# A nanobody against a Paenibacillus PucR family regulator

The surface this nanobody covers is mostly helical, with exposed aromatic and aliphatic side chains in the middle and charged ones around the rim. It belongs to a PucR family transcriptional regulator from Paenibacillus, possibly a single domain of that protein. Every structure and outcome here is a computed prediction, and none is a lab measurement.

Target: MRRLWQRFAQEDKSGELQQTLQAYYEENGEQRRIAERLAIHRNTLRYRLQRIHEATGKDPKHFRDLYTLMTARWLSALGDKENGSSV

Starting nanobody: EVQLQASGGGFVQPGGSLRLSCAASGATSNALIAGWFRQAPGKEREFVSAITFGIFVLHYYADSVKGRFTISRDNSKNTVYLQMNSLRAEDTATYYCAWKIKSSGGEYYTYWGQGTQVTVSS

Predicted complex (target, then binder):
């Protein structure tokens, strides 16, 4: 999953699929709330979820798959030199 | 804020074992994932292993350590462990632990320990 995530993230240059995944996790899969948060139509949300599924082989609508994708995202960010790593 | 103390490094012969510990103190209630990275002189830092803190415990390993290293955690002690068996000369490095935590304000932060030296040599 780690290397697949790196490829997926590089191909998602706008970051909109990654933002959609993050919102899906934080809103507990509540699609109306996710669409409102992202300011997109439900059809656009469905399209983005399908693109995530096709790119990763994981379906965000299934909790174990969603969690696996989120942990891969967290793992990728864990190794990065980012702001906010100090007090 | 969070502080990490890495320990357990040392000098060991090839084939030997070491257990690293990474103890966290401070605001750790929303920890997401923690792991180990290593850096040998003249080389880039590389991923070693990671473990998640959620209701599903997932374990990640770099291919070079799979089958030899085991990551685990003890929530009562806010500590993550790396059991390193069948150590080889190429495992020689400074080992750093890192924790990714979601703060009470909703921000994501990564905290790093200072590192512990592992030296594998005859």
């Amino acid at each position: 999953m780690r290397r697949l995530w790196q490829r997926f993230a590089q191909e998602d240059k706008s970051g909109e699929l990654q933002q959609t995944l993050q919102a899906y996790y934080e809103e507990n899969g509540e699609q109306r709330r996710i669409a409102e948060r992202l300011a997109i139509h439900r059809n656009t949300l469905r399209y983005r979820l399908q693109r995530i599924h096709e790119a990763t082989g994981k379906d965000p609508k299934h909790f174990r798959d969603l969690y696996t994708l989120m942990t891969a995202r967290w793992l990728s960010a864990l190794g990065d030199k980012e702001n906010g790593s100090s007090v | 804020e969070v502080q990490l103390q890495a320990s357990g490094g040392g000098f060991v012969q090839p084939g030997g074992s070491l257990r690293l510990s990474c103890a966290a103190s401070g605001a750790t209630s929303n920890a997401l994932i923690a792991g180990w990275f290593r850096q040998a002189p003249g080389k880039e830092r590389e991923f070693v292993s990671a473990i998640t803190f959620g209701i599903f415990v997932l374990h990640y390993y770099a291919d070079s350590v799979k089958g030899r290293f085991t990551i685990s955690r003890d929530n009562s002690k806010n500590t993550v462990y790396l059991q390193m068996n069948s150590l080889r000369a190429e495992d020689t490095a400074t080992y750093y632990c890192a924790w990714k935590i979601k703060s009470s304000g909703g921000e994501y932060y990564t905290y790093w320990g200072q590192g512990t030296q592992v030296t594998v040599s005859s």

Numbering runs sequentially along each chain, without an antibody scheme. At the start, the binder's CDR2 lies against target Phe63, Arg64, Tyr67 and Thr71. CDR1, CDR3 and the framework surround target Trp74, Leu75 and Leu78, while CDR3 also reaches target Gln22 and Glu26. Each round modifies the best design so far and is compared with it.

## CDR1 and CDR2 on the helical face

In round 1, L32W+G54N weakens predicted binding to the target. Binder Leu32 originally rests against target Trp74, and the backbone of binder Gly54 hydrogen bonds to target Tyr67. The variant cannot be placed reliably. Both substitutions add bulk where the chains already meet, so crowding is plausible, but neither can be singled out.

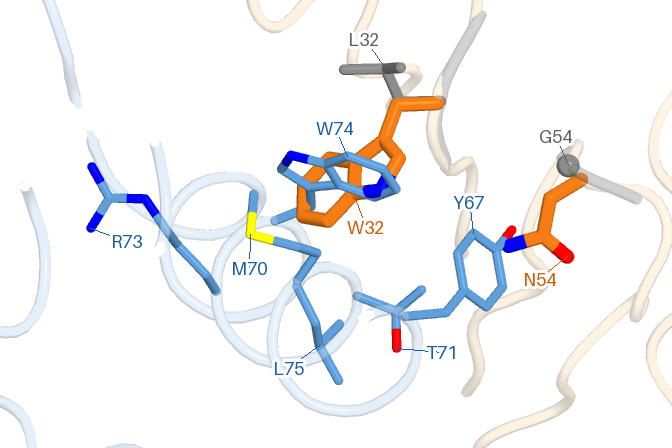
L32W+G54N laid onto the earlier pose near target Tyr67 and Trp74, with old side chains gray, new ones orange and target residues blue. Only one of the repeated predictions is pictured each time, with dashes for its possible hydrogen bonds; the text goes by what most predictions agree on, which may be fewer bonds.

## CDR3, from Glu26 to the target's tail

In round 2, Y109T makes for a better predicted binder and is carried forward. Binder Tyr109 lies against Gly84 in the target's C-terminal tail, whereas threonine has no lasting partner. Binder Ile55 also loses touch with target Phe63. These losses do not explain the gain.

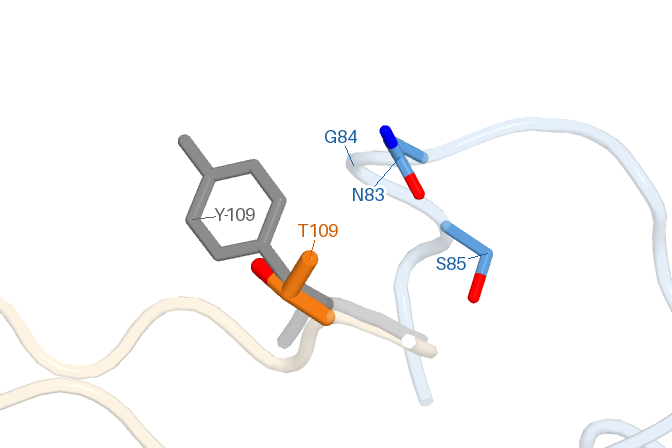
Y109T beside target Asn83, Gly84 and Ser85.

In round 3, the A98I+Y108R variant loses heavily on predicted affinity. Binder Ala98 sits against target Leu78, while binder Tyr108 hydrogen bonds to target Gln22 and Glu26 and leans on Val87. No dependable pose remains. Isoleucine may overfill a small space, or arginine may replace the tyrosine poorly, and this round cannot separate the two.

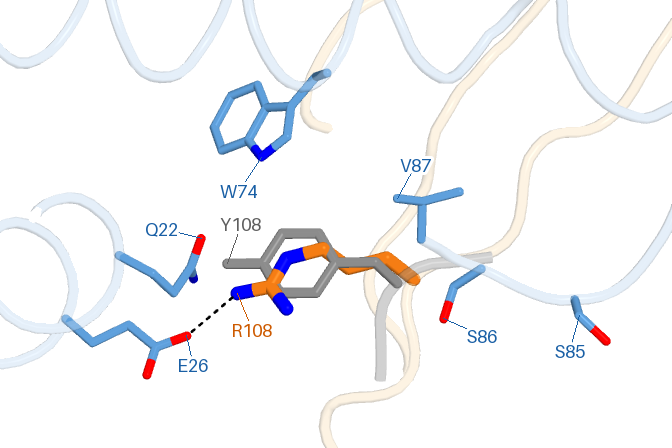
Y108R near target Gln22, Glu26, Trp74 and Val87.

With K100I in place in round 4, the target is predicted to be engaged less well. Isoleucine touches the same target residues as binder Lys100: Trp74, Ala77 and Leu78. Elsewhere, binder Lys102 gains a salt bridge to target Glu26, and binder Asp63 loses its bridge to target Arg3. Lysine's long, flexible chain may fit this greasy patch better than a branched one.

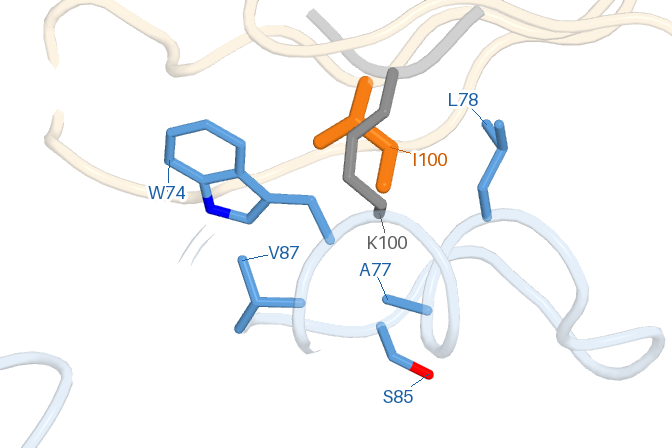
K100I against target Trp74, Ala77 and Leu78.

Round 5 tries Y108P, and computed binding deteriorates sharply. Binder Tyr108's links to target Gln22, Glu26 and Val87 vanish, and proline makes no stable replacements. It lacks the aromatic ring and hydroxyl for that job, and may also distort the loop.

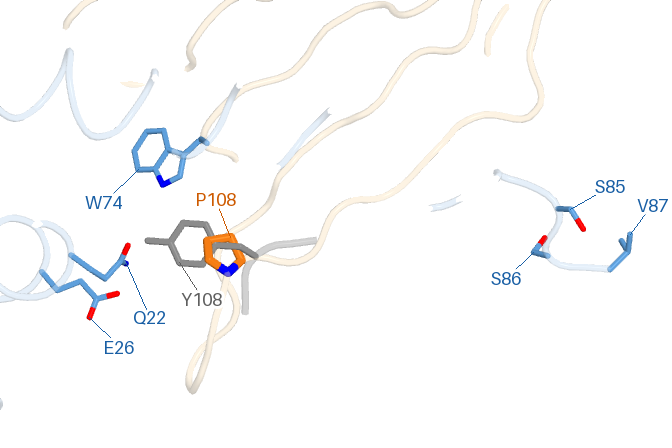
Y108P near target Gln22, Glu26 and Val87.

In round 6, T109V leaves predicted binding about the same, so threonine stays. Binder Thr109 has no consistent contact, valine only grazes target Gly84, and binder Trp112 picks up target Glu82. The two side chains have similar shapes, and the hydroxyl appears to matter little.

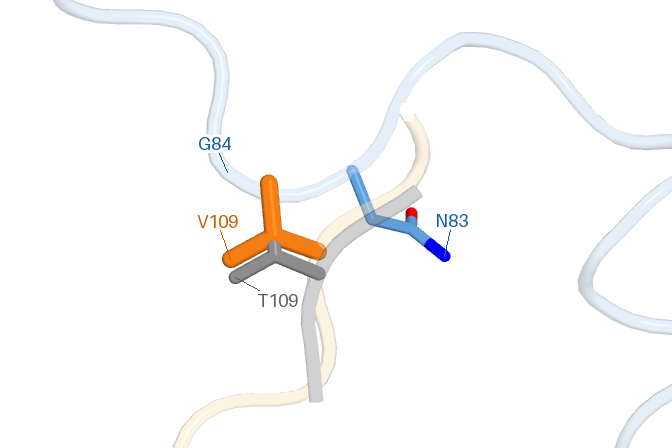
T109V beside target Asn83 and Gly84.

## CDR2 beside Leu75

In round 7, A50L makes for a far worse predicted binder. Binder Ala50 just brushes target Leu75, and with leucine there is no reliable pose. A light contact need not mean spare room: binder Ile33, Phe47 and Tyr60 already surround Leu75, so a larger side chain probably crowds them.

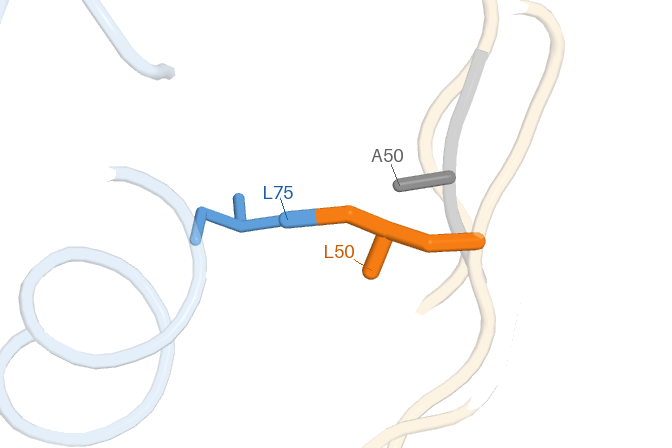
A50L next to target Leu75.

## The CDR3 side of the interface

In round 8, the Y108R variant loses heavily on predicted affinity. Arginine forms a salt bridge with target Glu26 but gives up the tyrosine's contacts with Gln22 and Val87. Binder Lys100 also leaves target Trp74, although binder Ile55 regains target Phe63. Charge pairing seems a poor trade for a ring that both packs and hydrogen bonds. This substitution alone could account for round 3, leaving the effect of A98I unknown.

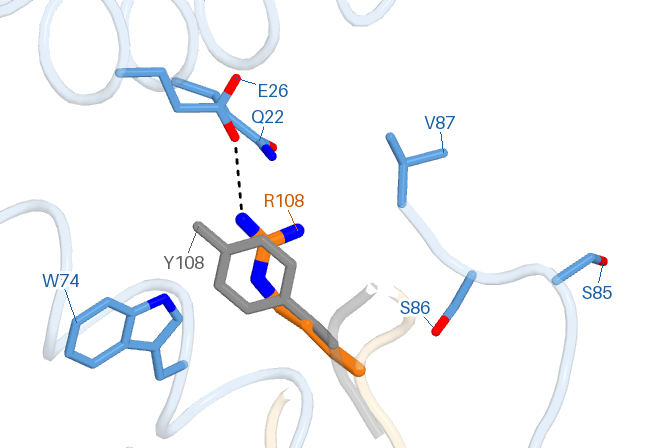
Y108R with target Gln22, Glu26, Trp74 and Val87.

With E107Q in place in round 9, the target is predicted to be engaged about as well as before, and glutamate is kept. Neither side chain at binder position 107 holds a target contact, which fits the indifference to losing its charge.

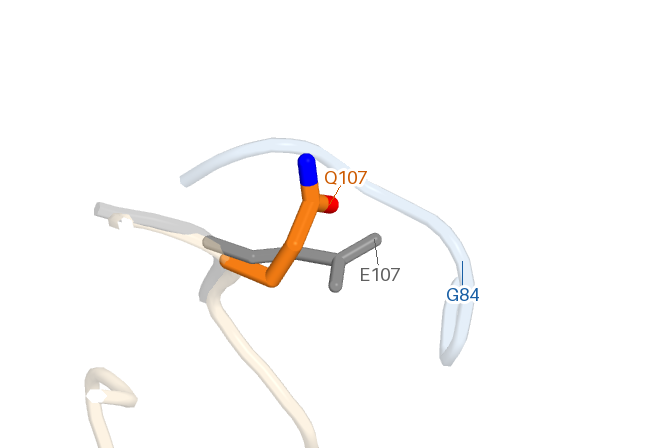
E107Q near target Gly84.

Round 10 tries K102G, and modelled binding deteriorates sharply. Binder Lys102 only skims target Glu26, yet the glycine variant has no trustworthy pose. So light a contact hardly explains the loss. Glycine may loosen CDR3, or the positive charge may help even at a distance.

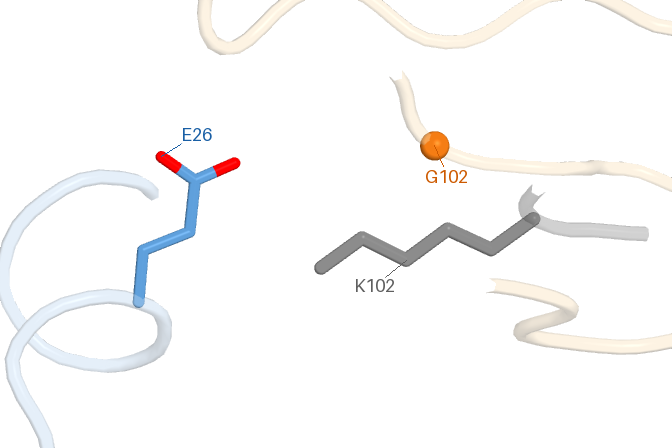
K102G beside target Glu26.

In round 11, Y108G weakens predicted binding. Glycine keeps none of binder Tyr108's contacts with target Gln22, Glu26 and Val87, and a new salt bridge from binder Glu107 to target Arg73 does not make up for them. The loss is smaller than with proline or arginine, perhaps because glycine lets the loop rearrange, but all three point to the value of tyrosine.

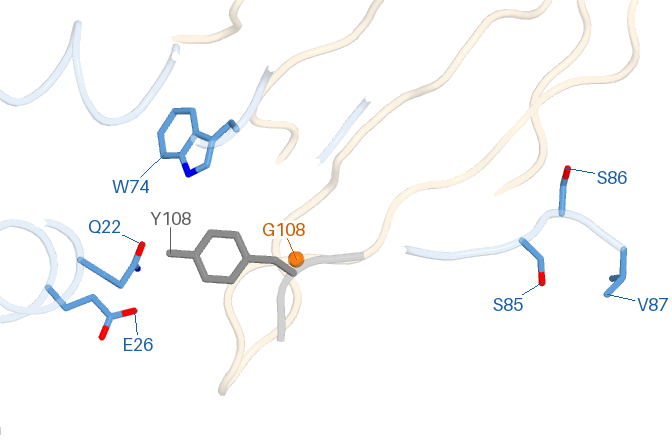
Y108G near target Gln22, Glu26 and Val87.

## Around Trp74, Leu78 and Glu26

In round 12, L32P makes for a worse predicted binder. Proline still touches target Trp74, as binder Leu32 does, but other contacts shift. Binder Lys100 and Thr110 gain hydrogen bonds to the backbone of target Ala77 and Leu78, respectively, and binder Lys102 pairs with target Glu26. Meanwhile, binder Asp63, Lys100 and Tyr108 lose target Arg3, Trp74 and Gln22, in that order. Proline may be changing how the whole nanobody sits.

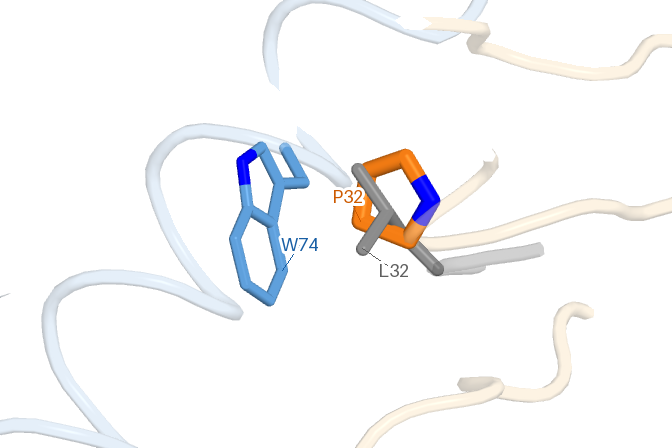
L32P against target Trp74.

In round 13, the T110S variant wins on predicted affinity and joins Y109T in the best design so far. Binder Thr110 rests on target Leu78, whereas serine lies against target Asn83 and hydrogen bonds to it. Dropping the methyl group while keeping the hydroxyl may let this position turn toward the polar tail.

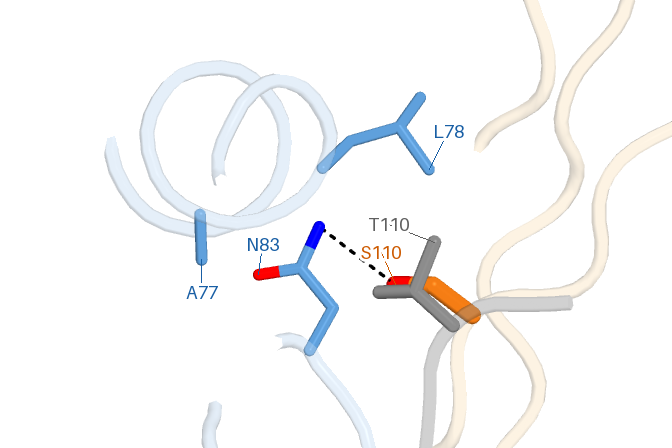
T110S among target Ala77, Leu78 and Asn83.

With K102R in place in round 14, the target is predicted to be engaged less well. Binder Lys102 has no persistent contact by now, while arginine lies against target Glu26 and forms a salt bridge. Binder Ser110 gains a hydrogen bond to the backbone of target Leu78, but binder Lys100 comes off target Trp74. In this version of the loop, reaching the rim may cost central packing.

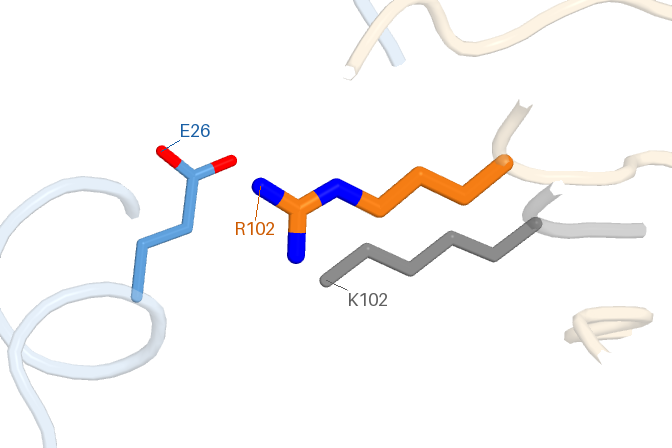
K102R beside target Glu26.

Round 15 tries L32M, and predicted binding deteriorates sharply. Methionine keeps leucine's contact with target Trp74. Binder Ile33 gains target Leu78 and binder Tyr108 gains Trp74, while binder Lys100 trades Trp74 for a hydrogen bond to the backbone of target Ala77. Proline also displaces Lys100, suggesting that leucine's particular shape helps organize this area, though the contacts do not explain why methionine costs so much.

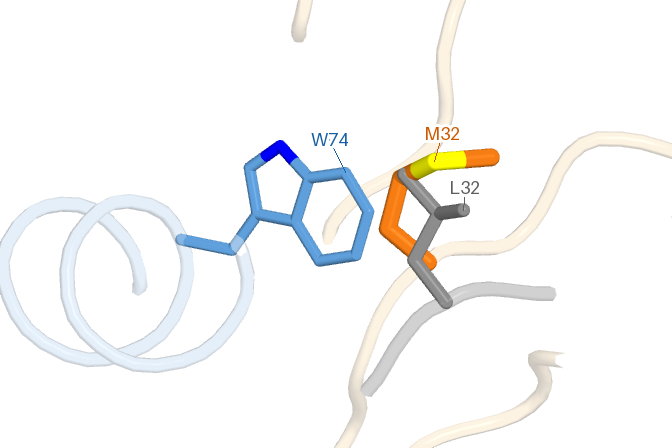
L32M against target Trp74.

In round 16, K102R+T109Y strengthens predicted binding, and both substitutions are carried forward. Binder Arg102 again packs and pairs with target Glu26, where lysine has no stable contact. At binder position 109, threonine's faint contact with target Asn83 and Gly84 becomes tyrosine's faint contact with Ser85 and Ser86. This time, no loss of the Lys100 contact with Trp74 appears.

Arginine alone fares worse in round 14, and removing this same tyrosine helps in round 2, so these positions seem to depend on their surroundings. Tyrosine may support a loop shape that accommodates the salt bridge.

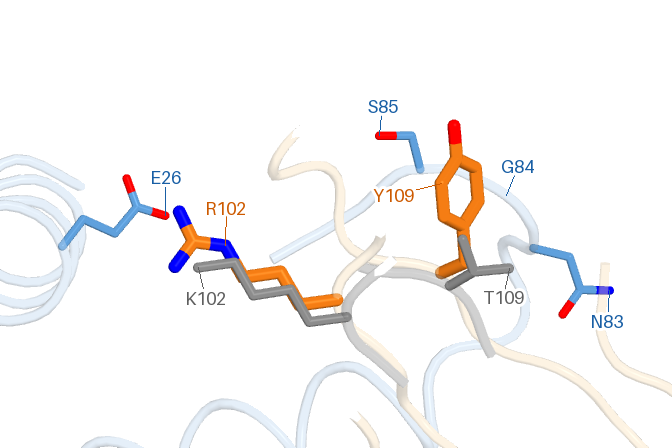
K102R+T109Y with target Glu26, Asn83, Gly84 and Ser85.

## The edges of CDR1 and CDR2

In round 17, A31V makes for an essentially unchanged predicted binder, and alanine stays. Neither side chain at binder position 31 settles against the target, so the extra bulk seems to have nothing to act on.

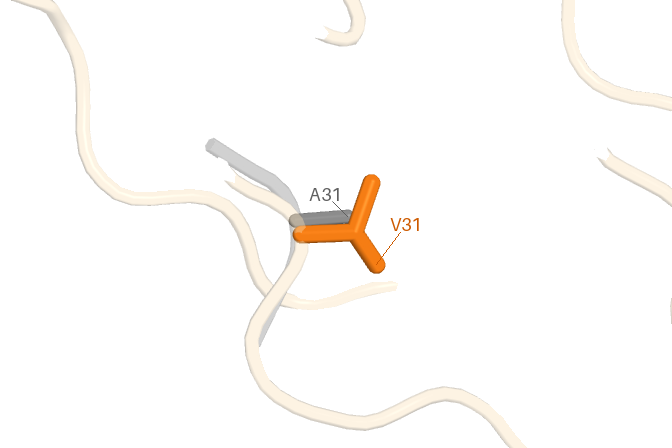
A31V, with no target residue close enough to be drawn.

In round 18, the V57N variant loses on predicted affinity. Neither residue at binder position 57 holds a target contact, but both neighbors suffer: Phe56 loses its backbone hydrogen bond to target Tyr67, and Leu58 leaves target Thr71. Valine favors an extended backbone and may keep them in position.

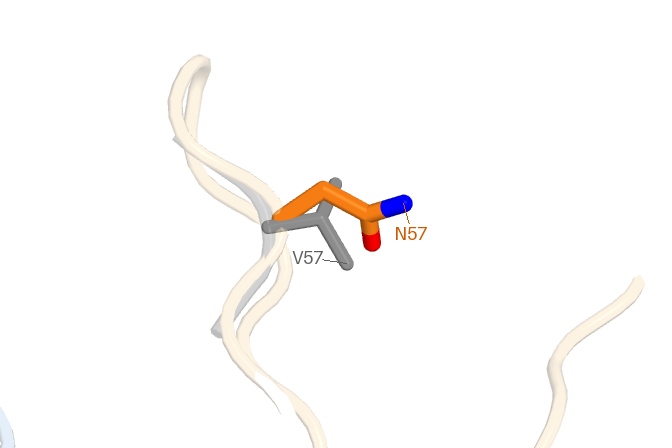
V57N, with no target residue near enough to show.

## What the predictions favor

The best design overall comes from round 16. It differs from the start by K102R+T110S, since position 109 returns to tyrosine. It is predicted to bind far better than the starting nanobody, with a confidently modelled interface.

Final nanobody: EVQLQASGGGFVQPGGSLRLSCAASGATSNALIAGWFRQAPGKEREFVSAITFGIFVLHYYADSVKGRFTISRDNSKNTVYLQMNSLRAEDTATYYCAWKIRSSGGEYYSYWGQGTQVTVSS

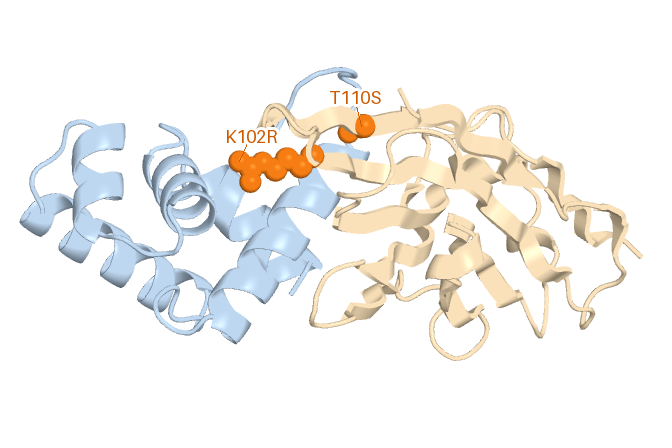
The whole final complex, with the target pale blue, the binder pale orange and side chains that differ from the start as orange spheres.

The predictions favor a close hydrophobic fit around target Trp74, Leu75 and Leu78, supplied by binder Leu32, Ile33, Phe37, Phe47, the chain of Lys100, and small alanines at 50 and 98. Target Tyr67 and Thr71 take packing and hydrogen bonds from binder Thr52, Gly54, Phe56, Leu58 and Tyr60, apparently supported by Val57. Several of these positions are never varied alone, so their roles rest on the modelled contacts.

At the rim, binder Asp63 pairs with target Arg3. Near target Glu26, the predictions favor tyrosine at binder position 108 and a long positive side chain at 102, with arginine preferred only alongside Tyr109. A small hydroxyl suits 110, although its bond to target Asn83 is not seen in the final model. Positions 31 and 107 tolerate the mild changes tried.

The predictions argue against enlarging Ala50, replacing Leu32 or Tyr108, putting isoleucine at 100, glycine at 102 or asparagine at 57, and gaining a rim salt bridge at the expense of packing on target Trp74.